Engineer: What is the target?

Analyst: It is a metal-sulfur cluster assembly factor from Bacteroidota, possibly a single domain of that protein. The binder is an antibody Fv. Every structure here is model-generated, and binding effects are predicted by scoring those interfaces rather than measured.

Engineer: Here is the target sequence: MEIAFNDPRYSDKAIVLTALHNVMDPELFVNIIDLGLVFNIEFKGERTIVITMTFSTRACPLSDSIKMGVRNVLSMAFPEYEVDIIVVWEPEWNFTMLTPEGRKLLGLDR

And here is the starting design: VH: QVQLVQSGAEMKKPGASVKVSCKASGYTSPINVIHWVRQAPGQGLEWMGWINLKSGITNYAQKFQDWVTMTRDTSINTAYMELRLRSDDTAVYYCARLGLLEGQLVLEDWGQGTLVTVSS VL: DIQMTQSPSFLSASVGDRVTITCRASQGISKKLAWYQQKPGKAPKLLIYAASNLERGVPSRFGGSGSGTEFTLTISSLQPEDFATYYCQQVFSYPQTFGPGTKVEIK

Co-folded model of the target and the binder:
Amino acid sequence: MEIAFNDPRYSDKAIVLTALHNVMDPELFVNIIDLGLVFNIEFKGERTIVITMTFSTRACPLSDSIKMGVRNVLSMAFPEYEVDIIVVWEPEWNFTMLTPEGRKLLGLDR
Amino acid sequence: QVQLVQSGAEMKKPGASVKVSCKASGYTSPINVIHWVRQAPGQGLEWMGWINLKSGITNYAQKFQDWVTMTRDTSINTAYMELRLRSDDTAVYYCARLGLLEGQLVLEDWGQGTLVTVSS
Amino acid sequence: DIQMTQSPSFLSASVGDRVTITCRASQGISKKLAWYQQKPGKAPKLLIYAASNLERGVPSRFGGSGSGTEFTLTISSLQPEDFATYYCQQVFSYPQTFGPGTKVEIK
Repeated sequence: MEIAFNDPRYSDKAIVLTALHNVMDPELFVNIIDLGLVFNIEFKGERTIVITMTFSTRACPLSDSIKMGVRNVLSMAFPEYEVDIIVVWEPEWNFTMLTPEGRKLLGLDR
Repeated sequence: QVQLVQSGAEMKKPGASVKVSCKASGYTSPINVIHWVRQAPGQGLEWMGWINLKSGITNYAQKFQDWVTMTRDTSINTAYMELRLRSDDTAVYYCARLGLLEGQLVLEDWGQGTLVTVSS
Repeated sequence: DIQMTQSPSFLSASVGDRVTITCRASQGISKKLAWYQQKPGKAPKLLIYAASNLERGVPSRFGGSGSGTEFTLTISSLQPEDFATYYCQQVFSYPQTFGPGTKVEIK
């Protein structure tokens, strides 16, 4: 996921992106940014961050743990903000969504 | 060459526990997740859960949530599955390594299986 | 939970025959389906992932197809070493369930 340089919230979105590197997928043990699970970061209204994201597998019982991780890291970075998480299933997660670091962490860069 | 070698067959009574080991050798993949799957005599395959050997994080099938415990010993690259046995738990218990093939998580390599017989 | 069914449950065929095994999911699973071969007394072996892709070392006589709710495994010319039970598995949603299996026997 990239943030446009002319985005009026560039600095805030960069902080969100950095914070989300601390949220781990528990099955693969790779952060959700390097897995390409985060599709969009939006600042809405006065104090709302909206995260649009997906998961690698549907109905995983550990998906609530990932969402809790997102809320926790963003509450530390933006304590006055409410976090909304929108889960989408299109496009389907696939290996082309991995960052170069994510491919390396999964052994797919060789 | 990944090999998963499991501990030998066990004979137990209902109410006892069994602990099956699964040792990975030749394993160099950064994805270090072991799934457990069982097969009752003459029956199909039943998914039990997984453990990530690096983190120790587990995910159990609901059916087994109160009966199974999965652990690991990272120093010897070994997964363990411990099950509190009931009379209908006679089965071959397999471990299998998670692989990521074209963005799909699949059970790529399997251990030889461990027969656990439960008889009164 | 997504239920998986297979047909036929058993089939008897001669060496050289074309064999087709069907797997059906209770809801759409895209192409998130794997096929496994299990010979008597042995562990399952991955044959096909993503509905149609052959695992490394799998002979080209094996083929998979399908998407959504209906999938097939085809053996274009059955060989003596293909005696086995074949299982499908959906990997779309937890729990990642297996089909009940199709046992292939030689006539």

Where does it sit on the target?

Analyst: Mostly on loops, with help from nearby helices. I number each chain sequentially, without an antibody numbering scheme. The heavy chain covers the target's P26 to F29 loop and reaches target W93 and L105 to G107. The light chain's CDR-L3 runs along target T57 to C60. Both chains meet target E27.

Engineer: The first trial is light-chain Y94→F. What happens?

Analyst: It brings a large predicted loss. The tyrosine, in CDR-L3, hydrogen-bonds to target E27, rests against T57, A59 and C60, and pairs its backbone with that of R58. With phenylalanine, the complex has no reliable modelled arrangement. Only the hydroxyl is removed, so its bond to E27 is probably an anchor. The starting design remains the running best.

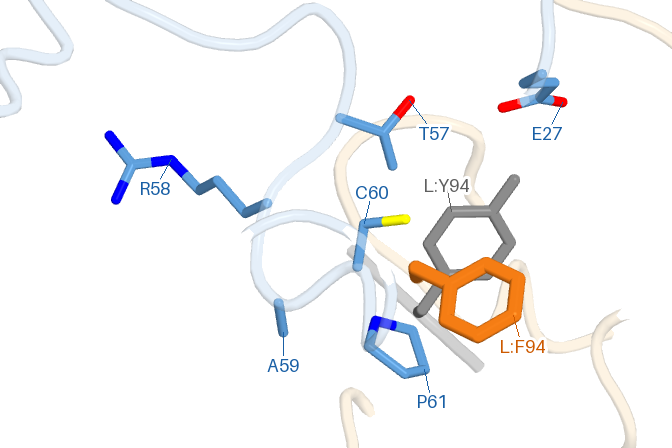
Light-chain Y94→F is overlaid on the earlier pose near target E27 and T57 to P61, with the old side chain gray, the new one orange and the target blue. Here and below, any dashes link polar atoms that lie close in one sampled model; the text follows the consensus of the predictions, so the two can differ.

Engineer: What about light-chain F92→I?

Analyst: Predicted binding is about the same. In this CDR-L3 position, either residue lies against target R58 and makes a backbone-to-backbone hydrogen bond with it. That bond needs no aromatic ring, which may explain the tolerance. The swap is not kept.

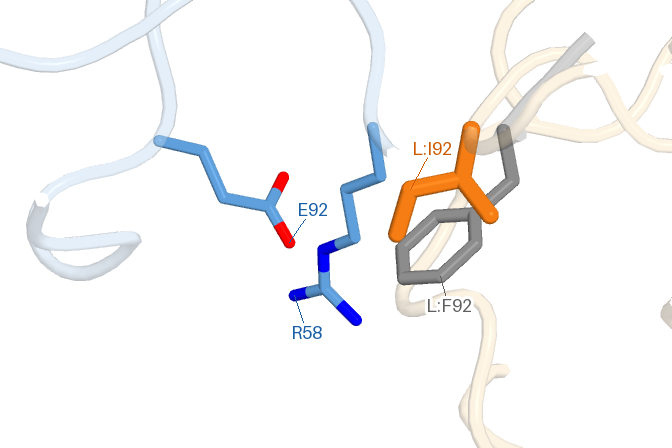
Light-chain F92→I is shown with target R58 and E92.

Engineer: And heavy-chain I57→V?

Analyst: The prediction hardly moves. The CDR-H2 isoleucine touches target P26 and F29, while the shorter valine touches P26 and L62. One hydrophobic contact seems to stand in for another, and isoleucine stays.

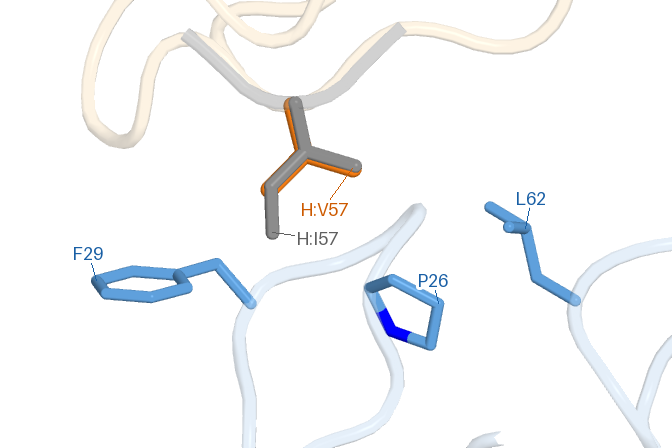
Heavy-chain I57→V is shown with target P26, F29 and L62.

Engineer: How does heavy-chain N52→K + heavy-chain L100→I + light-chain F92→Y fare?

Analyst: Predicted binding is far weaker, so all three are dropped. Beforehand, heavy-chain N52 in CDR-H2 hydrogen-bonds to the backbone of target E27, heavy-chain L100 in CDR-H3 meets target W93, and light-chain F92 lies along target R58. The variant cannot be placed with confidence. A long lysine may be unable to reproduce asparagine's short-range bond, but this trial cannot separate the swaps.

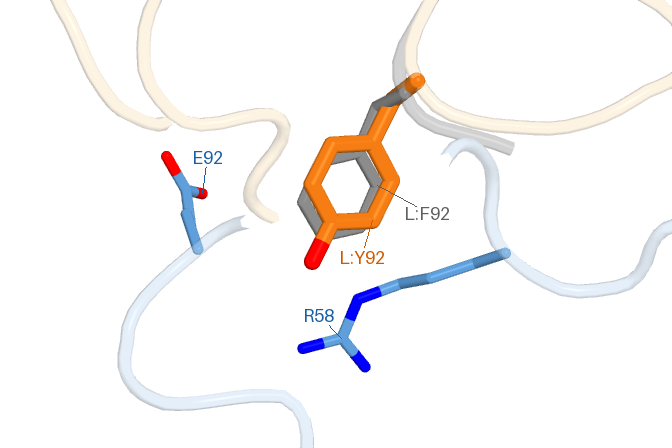
Light-chain F92→Y is overlaid on the earlier pose beside target R58 and E92.

Engineer: What does light-chain Q96→R do?

Analyst: It gives a predicted gain and becomes part of the running best. The CDR-L3 glutamine only grazes target T57, and arginine grazes both T57 and E27. A positive charge near that glutamate plausibly helps, although no salt bridge appears. Elsewhere, heavy-chain E102 picks up target F95 and light-chain Y94 lets go of target A59, so the cause is uncertain.

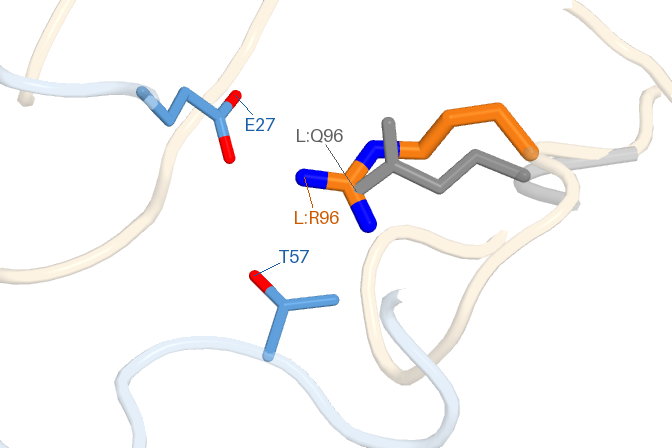
Light-chain Q96→R is shown with target E27 and T57.

Engineer: Next is heavy-chain W50→E.

Analyst: The predicted loss is large. This CDR-H2 tryptophan lies against target E27 and L62, and with glutamate no dependable pose emerges. The swap removes a broad ring and puts a negative charge near an acidic target residue, and either could be responsible. Tryptophan stays.

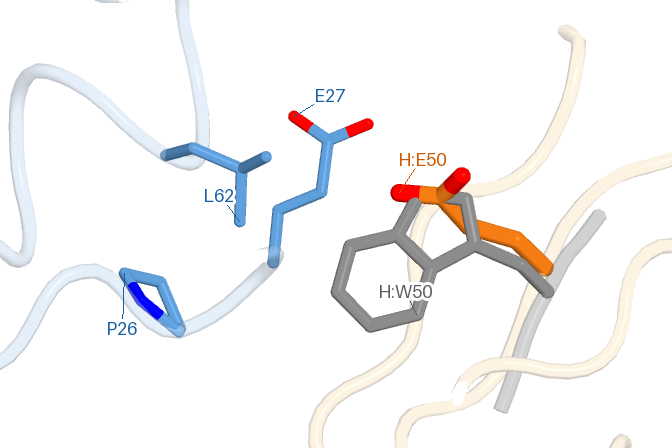
Heavy-chain W50→E is shown with target P26, E27 and L62.

Engineer: What comes of heavy-chain L98→R?

Analyst: Predicted binding is weaker, and the running best is unchanged. The CDR-H3 leucine sits snugly against target E27, whereas arginine merely brushes E27 and L28 and forms no salt bridge. Heavy-chain P30 also loses target G107. I infer that close nonpolar packing is worth more here than a charge with no well-placed partner.

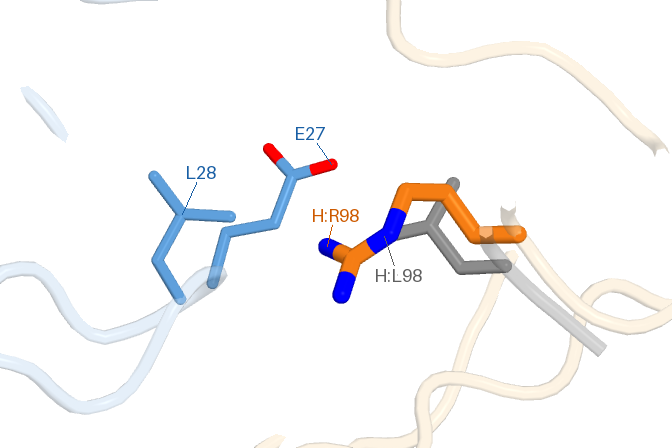
Heavy-chain L98→R is shown with target E27 and L28.

Engineer: And light-chain F92→Y by itself?

Analyst: There is essentially no predicted change. Tyrosine keeps the packing and backbone bond with target R58 and adds a further hydrogen bond to it, perhaps one that only replaces a bond to water. The swap is not carried forward, but its neutrality points to the heavy-chain swaps in the earlier three-swap loss.

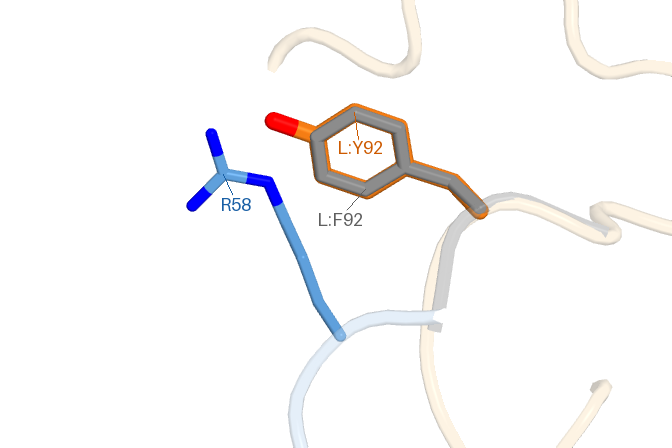
Light-chain F92→Y is shown with target R58.

Engineer: What about heavy-chain N59→S + heavy-chain L100→Y + light-chain R96→Q?

Analyst: Together they give a predicted loss and are set aside. Serine at heavy-chain 59, in CDR-H2, hardly reaches target P61, which asparagine contacts well. Tyrosine at heavy-chain 100 keeps target L108 but trades W93 for L106. Light-chain 96 loses its slight touch on target E27, and heavy-chain E102 leaves target F95. New contacts appear, including a hydrogen bond from heavy-chain H35 to target E27, without making up the difference. Undoing the helpful arginine probably contributes, though the shares are unknown.

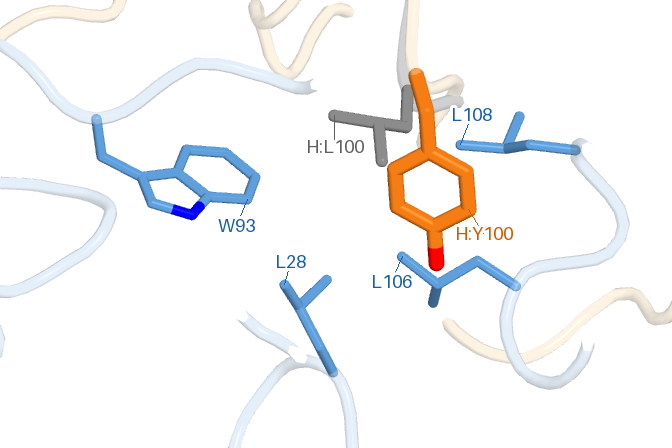
Heavy-chain L100→Y is shown with target L28, W93, L106 and L108.

Engineer: How does heavy-chain L105→R do?

Analyst: It comes out about level in predicted binding. The CDR-H3 leucine only skims target E27, L28, S56 and T57. Arginine forms salt bridges with target D25 and E27, hydrogen-bonds to S56 and presses against L28 and T57. Meanwhile heavy-chain L100 shifts from target W93 to L106, and light-chain Y94 loses target C60. Those shifts, or the cost of burying a charge, may cancel the new bonds. Leucine stays.

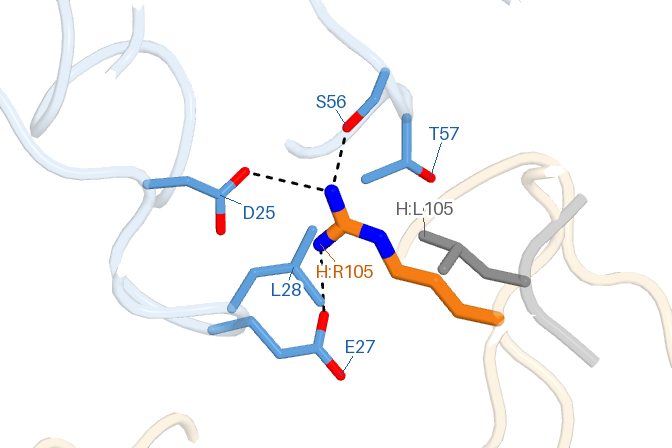
Heavy-chain L105→R is shown with target D25, E27, L28, S56 and T57.

Engineer: Then heavy-chain S55→W?

Analyst: That is a predicted loss. The CDR-H2 serine rests against target F29. Tryptophan keeps that contact and reaches target M24, while heavy-chain N52 gains a bond to the backbone of target P26. The contacts do not explain the result, and the running best keeps serine.

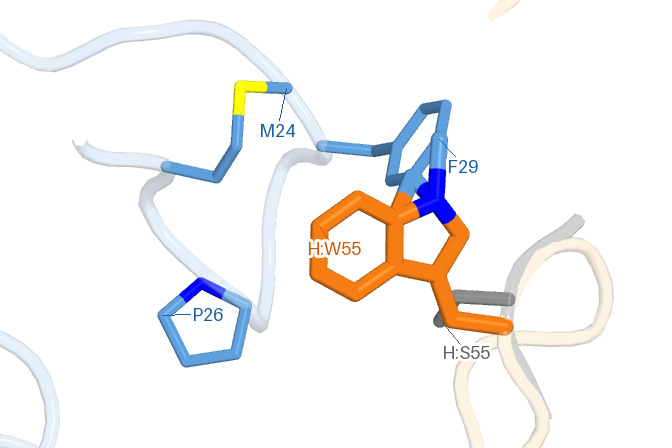
Heavy-chain S55→W is shown with target M24, P26 and F29.

Engineer: What is the result for heavy-chain G103→S?

Analyst: Predicted binding is stronger, and serine joins light-chain R96 in the running best. The CDR-H3 glycine makes only glancing contact with target W93 and F95. Serine fits against N94 and F95 and hydrogen-bonds to the F95 backbone, while heavy-chain E102 loosens its contact with that residue. A small polar side chain seems well suited to an available backbone group, and replacing glycine may also steady the loop.

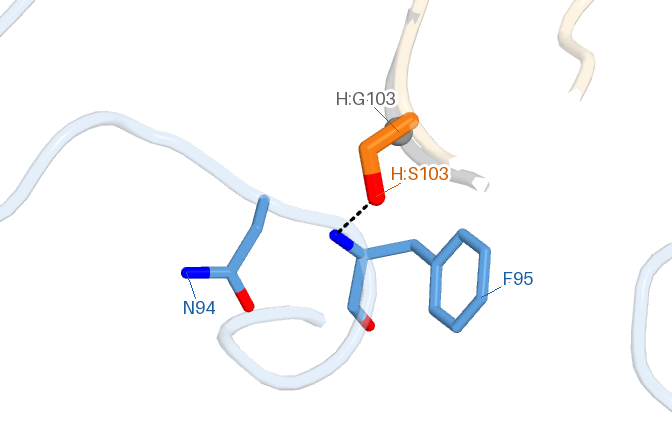
Heavy-chain G103→S is shown with target N94 and F95.

Engineer: And heavy-chain Y27→Q + N52→K + E102→L?

Analyst: A large predicted loss follows, and none is kept. In the running best, heavy-chain Y27 in CDR-H1 has no consistent target contact, heavy-chain E102 just brushes target F95, and heavy-chain N52 bonds to the target E27 backbone. The variant has no trustworthy pose. Both trials containing N52→K end this way, which makes it the main suspect, but it is never tested alone.

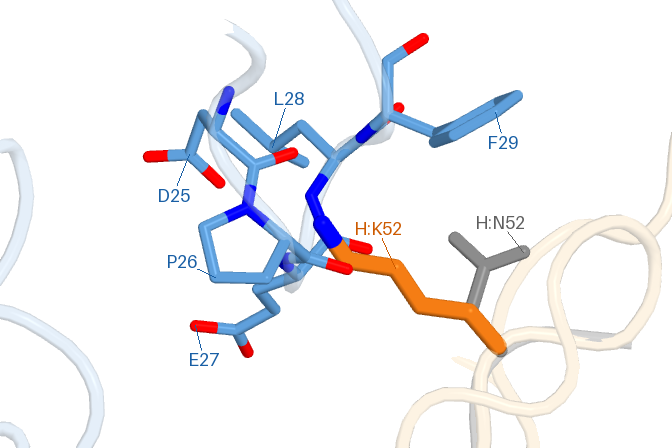
Heavy-chain N52→K is overlaid on the earlier pose beside target D25 to F29.

Engineer: What happens with light-chain S30→I + E55→Q + F92→Y?

Analyst: The set yields a predicted gain, and all three enter the running best. At light-chain 30, in CDR-L1, serine by now scarcely meets target E92, while isoleucine lies against it. Light-chain 55, in CDR-L2, has no stable target contact either way, though the swap removes a negative charge. Light-chain Y92 again adds a hydrogen bond to target R58. Light-chain K32 also comes close to R58, a potentially repulsive pairing. Since the tyrosine is neutral alone, the other swaps or the combination may be responsible.

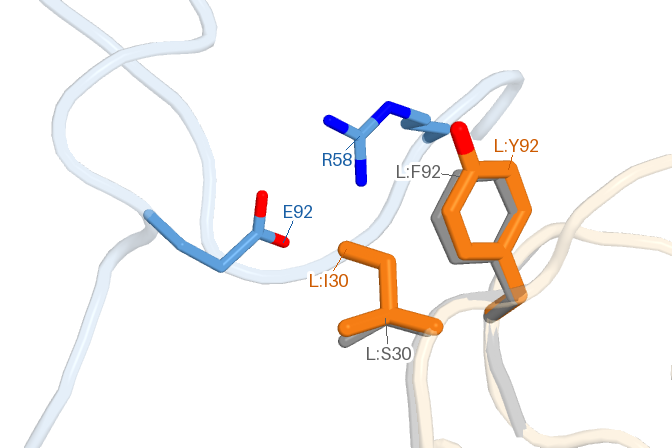
Light-chain F92→Y and S30→I are shown with target R58 and E92.

Engineer: How about light-chain I30→H + S93→D + Y94→H?

Analyst: Predicted binding is much weaker, so the running best stands. Light-chain H30 keeps touching target E92 and adds a hydrogen bond. Light-chain D93, like the serine it replaces, touches target R58, and it also bonds to the A59 backbone. But light-chain H94 touches only target A59, giving up the tyrosine's bonds to E27 and the R58 backbone and its contacts with T57 and C60. That is the likeliest cause, given the earlier Y94→F result, although this trial does not isolate it.

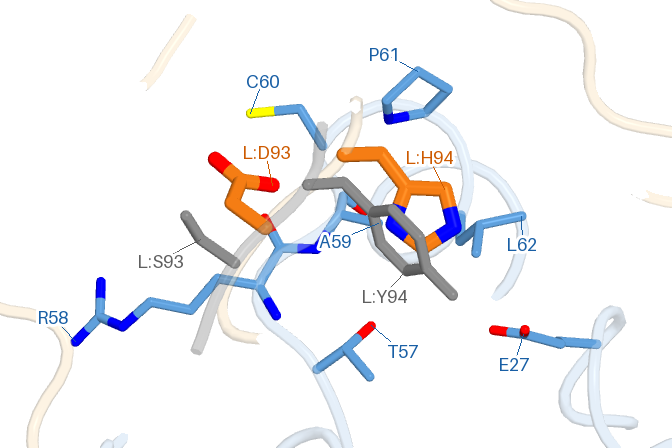
Light-chain Y94→H and S93→D are shown with target E27 and T57 to L62.

Engineer: Which design is best overall?

Analyst: The one with heavy-chain G103→S and light-chain S30→I + E55→Q + F92→Y + Q96→R. Its predicted binding is far stronger than the start's, and its modelled interface is moderately confident.

Its sequence is: VH: QVQLVQSGAEMKKPGASVKVSCKASGYTSPINVIHWVRQAPGQGLEWMGWINLKSGITNYAQKFQDWVTMTRDTSINTAYMELRLRSDDTAVYYCARLGLLESQLVLEDWGQGTLVTVSS VL: DIQMTQSPSFLSASVGDRVTITCRASQGIIKKLAWYQQKPGKAPKLLIYAASNLQRGVPSRFGGSGSGTEFTLTISSLQPEDFATYYCQQVYSYPRTFGPGTKVEIK

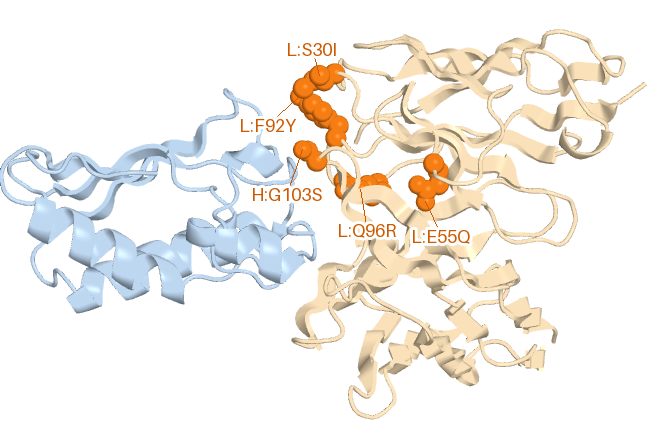
The whole final complex shows the target in pale blue, the binder in pale orange and the side chains that differ from the start as orange spheres.

Engineer: So what does this target want from a binder?

Analyst: The predictions favor a close fit around target E27 and the T57 to C60 loop. Light-chain 94 needs a tyrosine, whose hydroxyl can reach E27 while its backbone pairs with R58. Heavy-chain 50 favors its broad tryptophan, heavy-chain 98 its nonpolar leucine, and heavy-chain 52 probably its short, hydrogen-bonding asparagine. Arginine is favored at light-chain 96, and a small polar serine at heavy-chain 103, facing the target F95 backbone. Isoleucine at light-chain 30, beside target E92, is supported only as part of a set. Light-chain 92 and heavy-chain 57 tolerate the similar residues tried.

The predictions argue against losing the light-chain 94 hydroxyl, against glutamate at heavy-chain 50, arginine at heavy-chain 98 or tryptophan at heavy-chain 55, and probably against lysine at heavy-chain 52. Extra contacts, even salt bridges to the acidic loop, do not reliably strengthen predicted binding, so preserving the existing anchors comes first.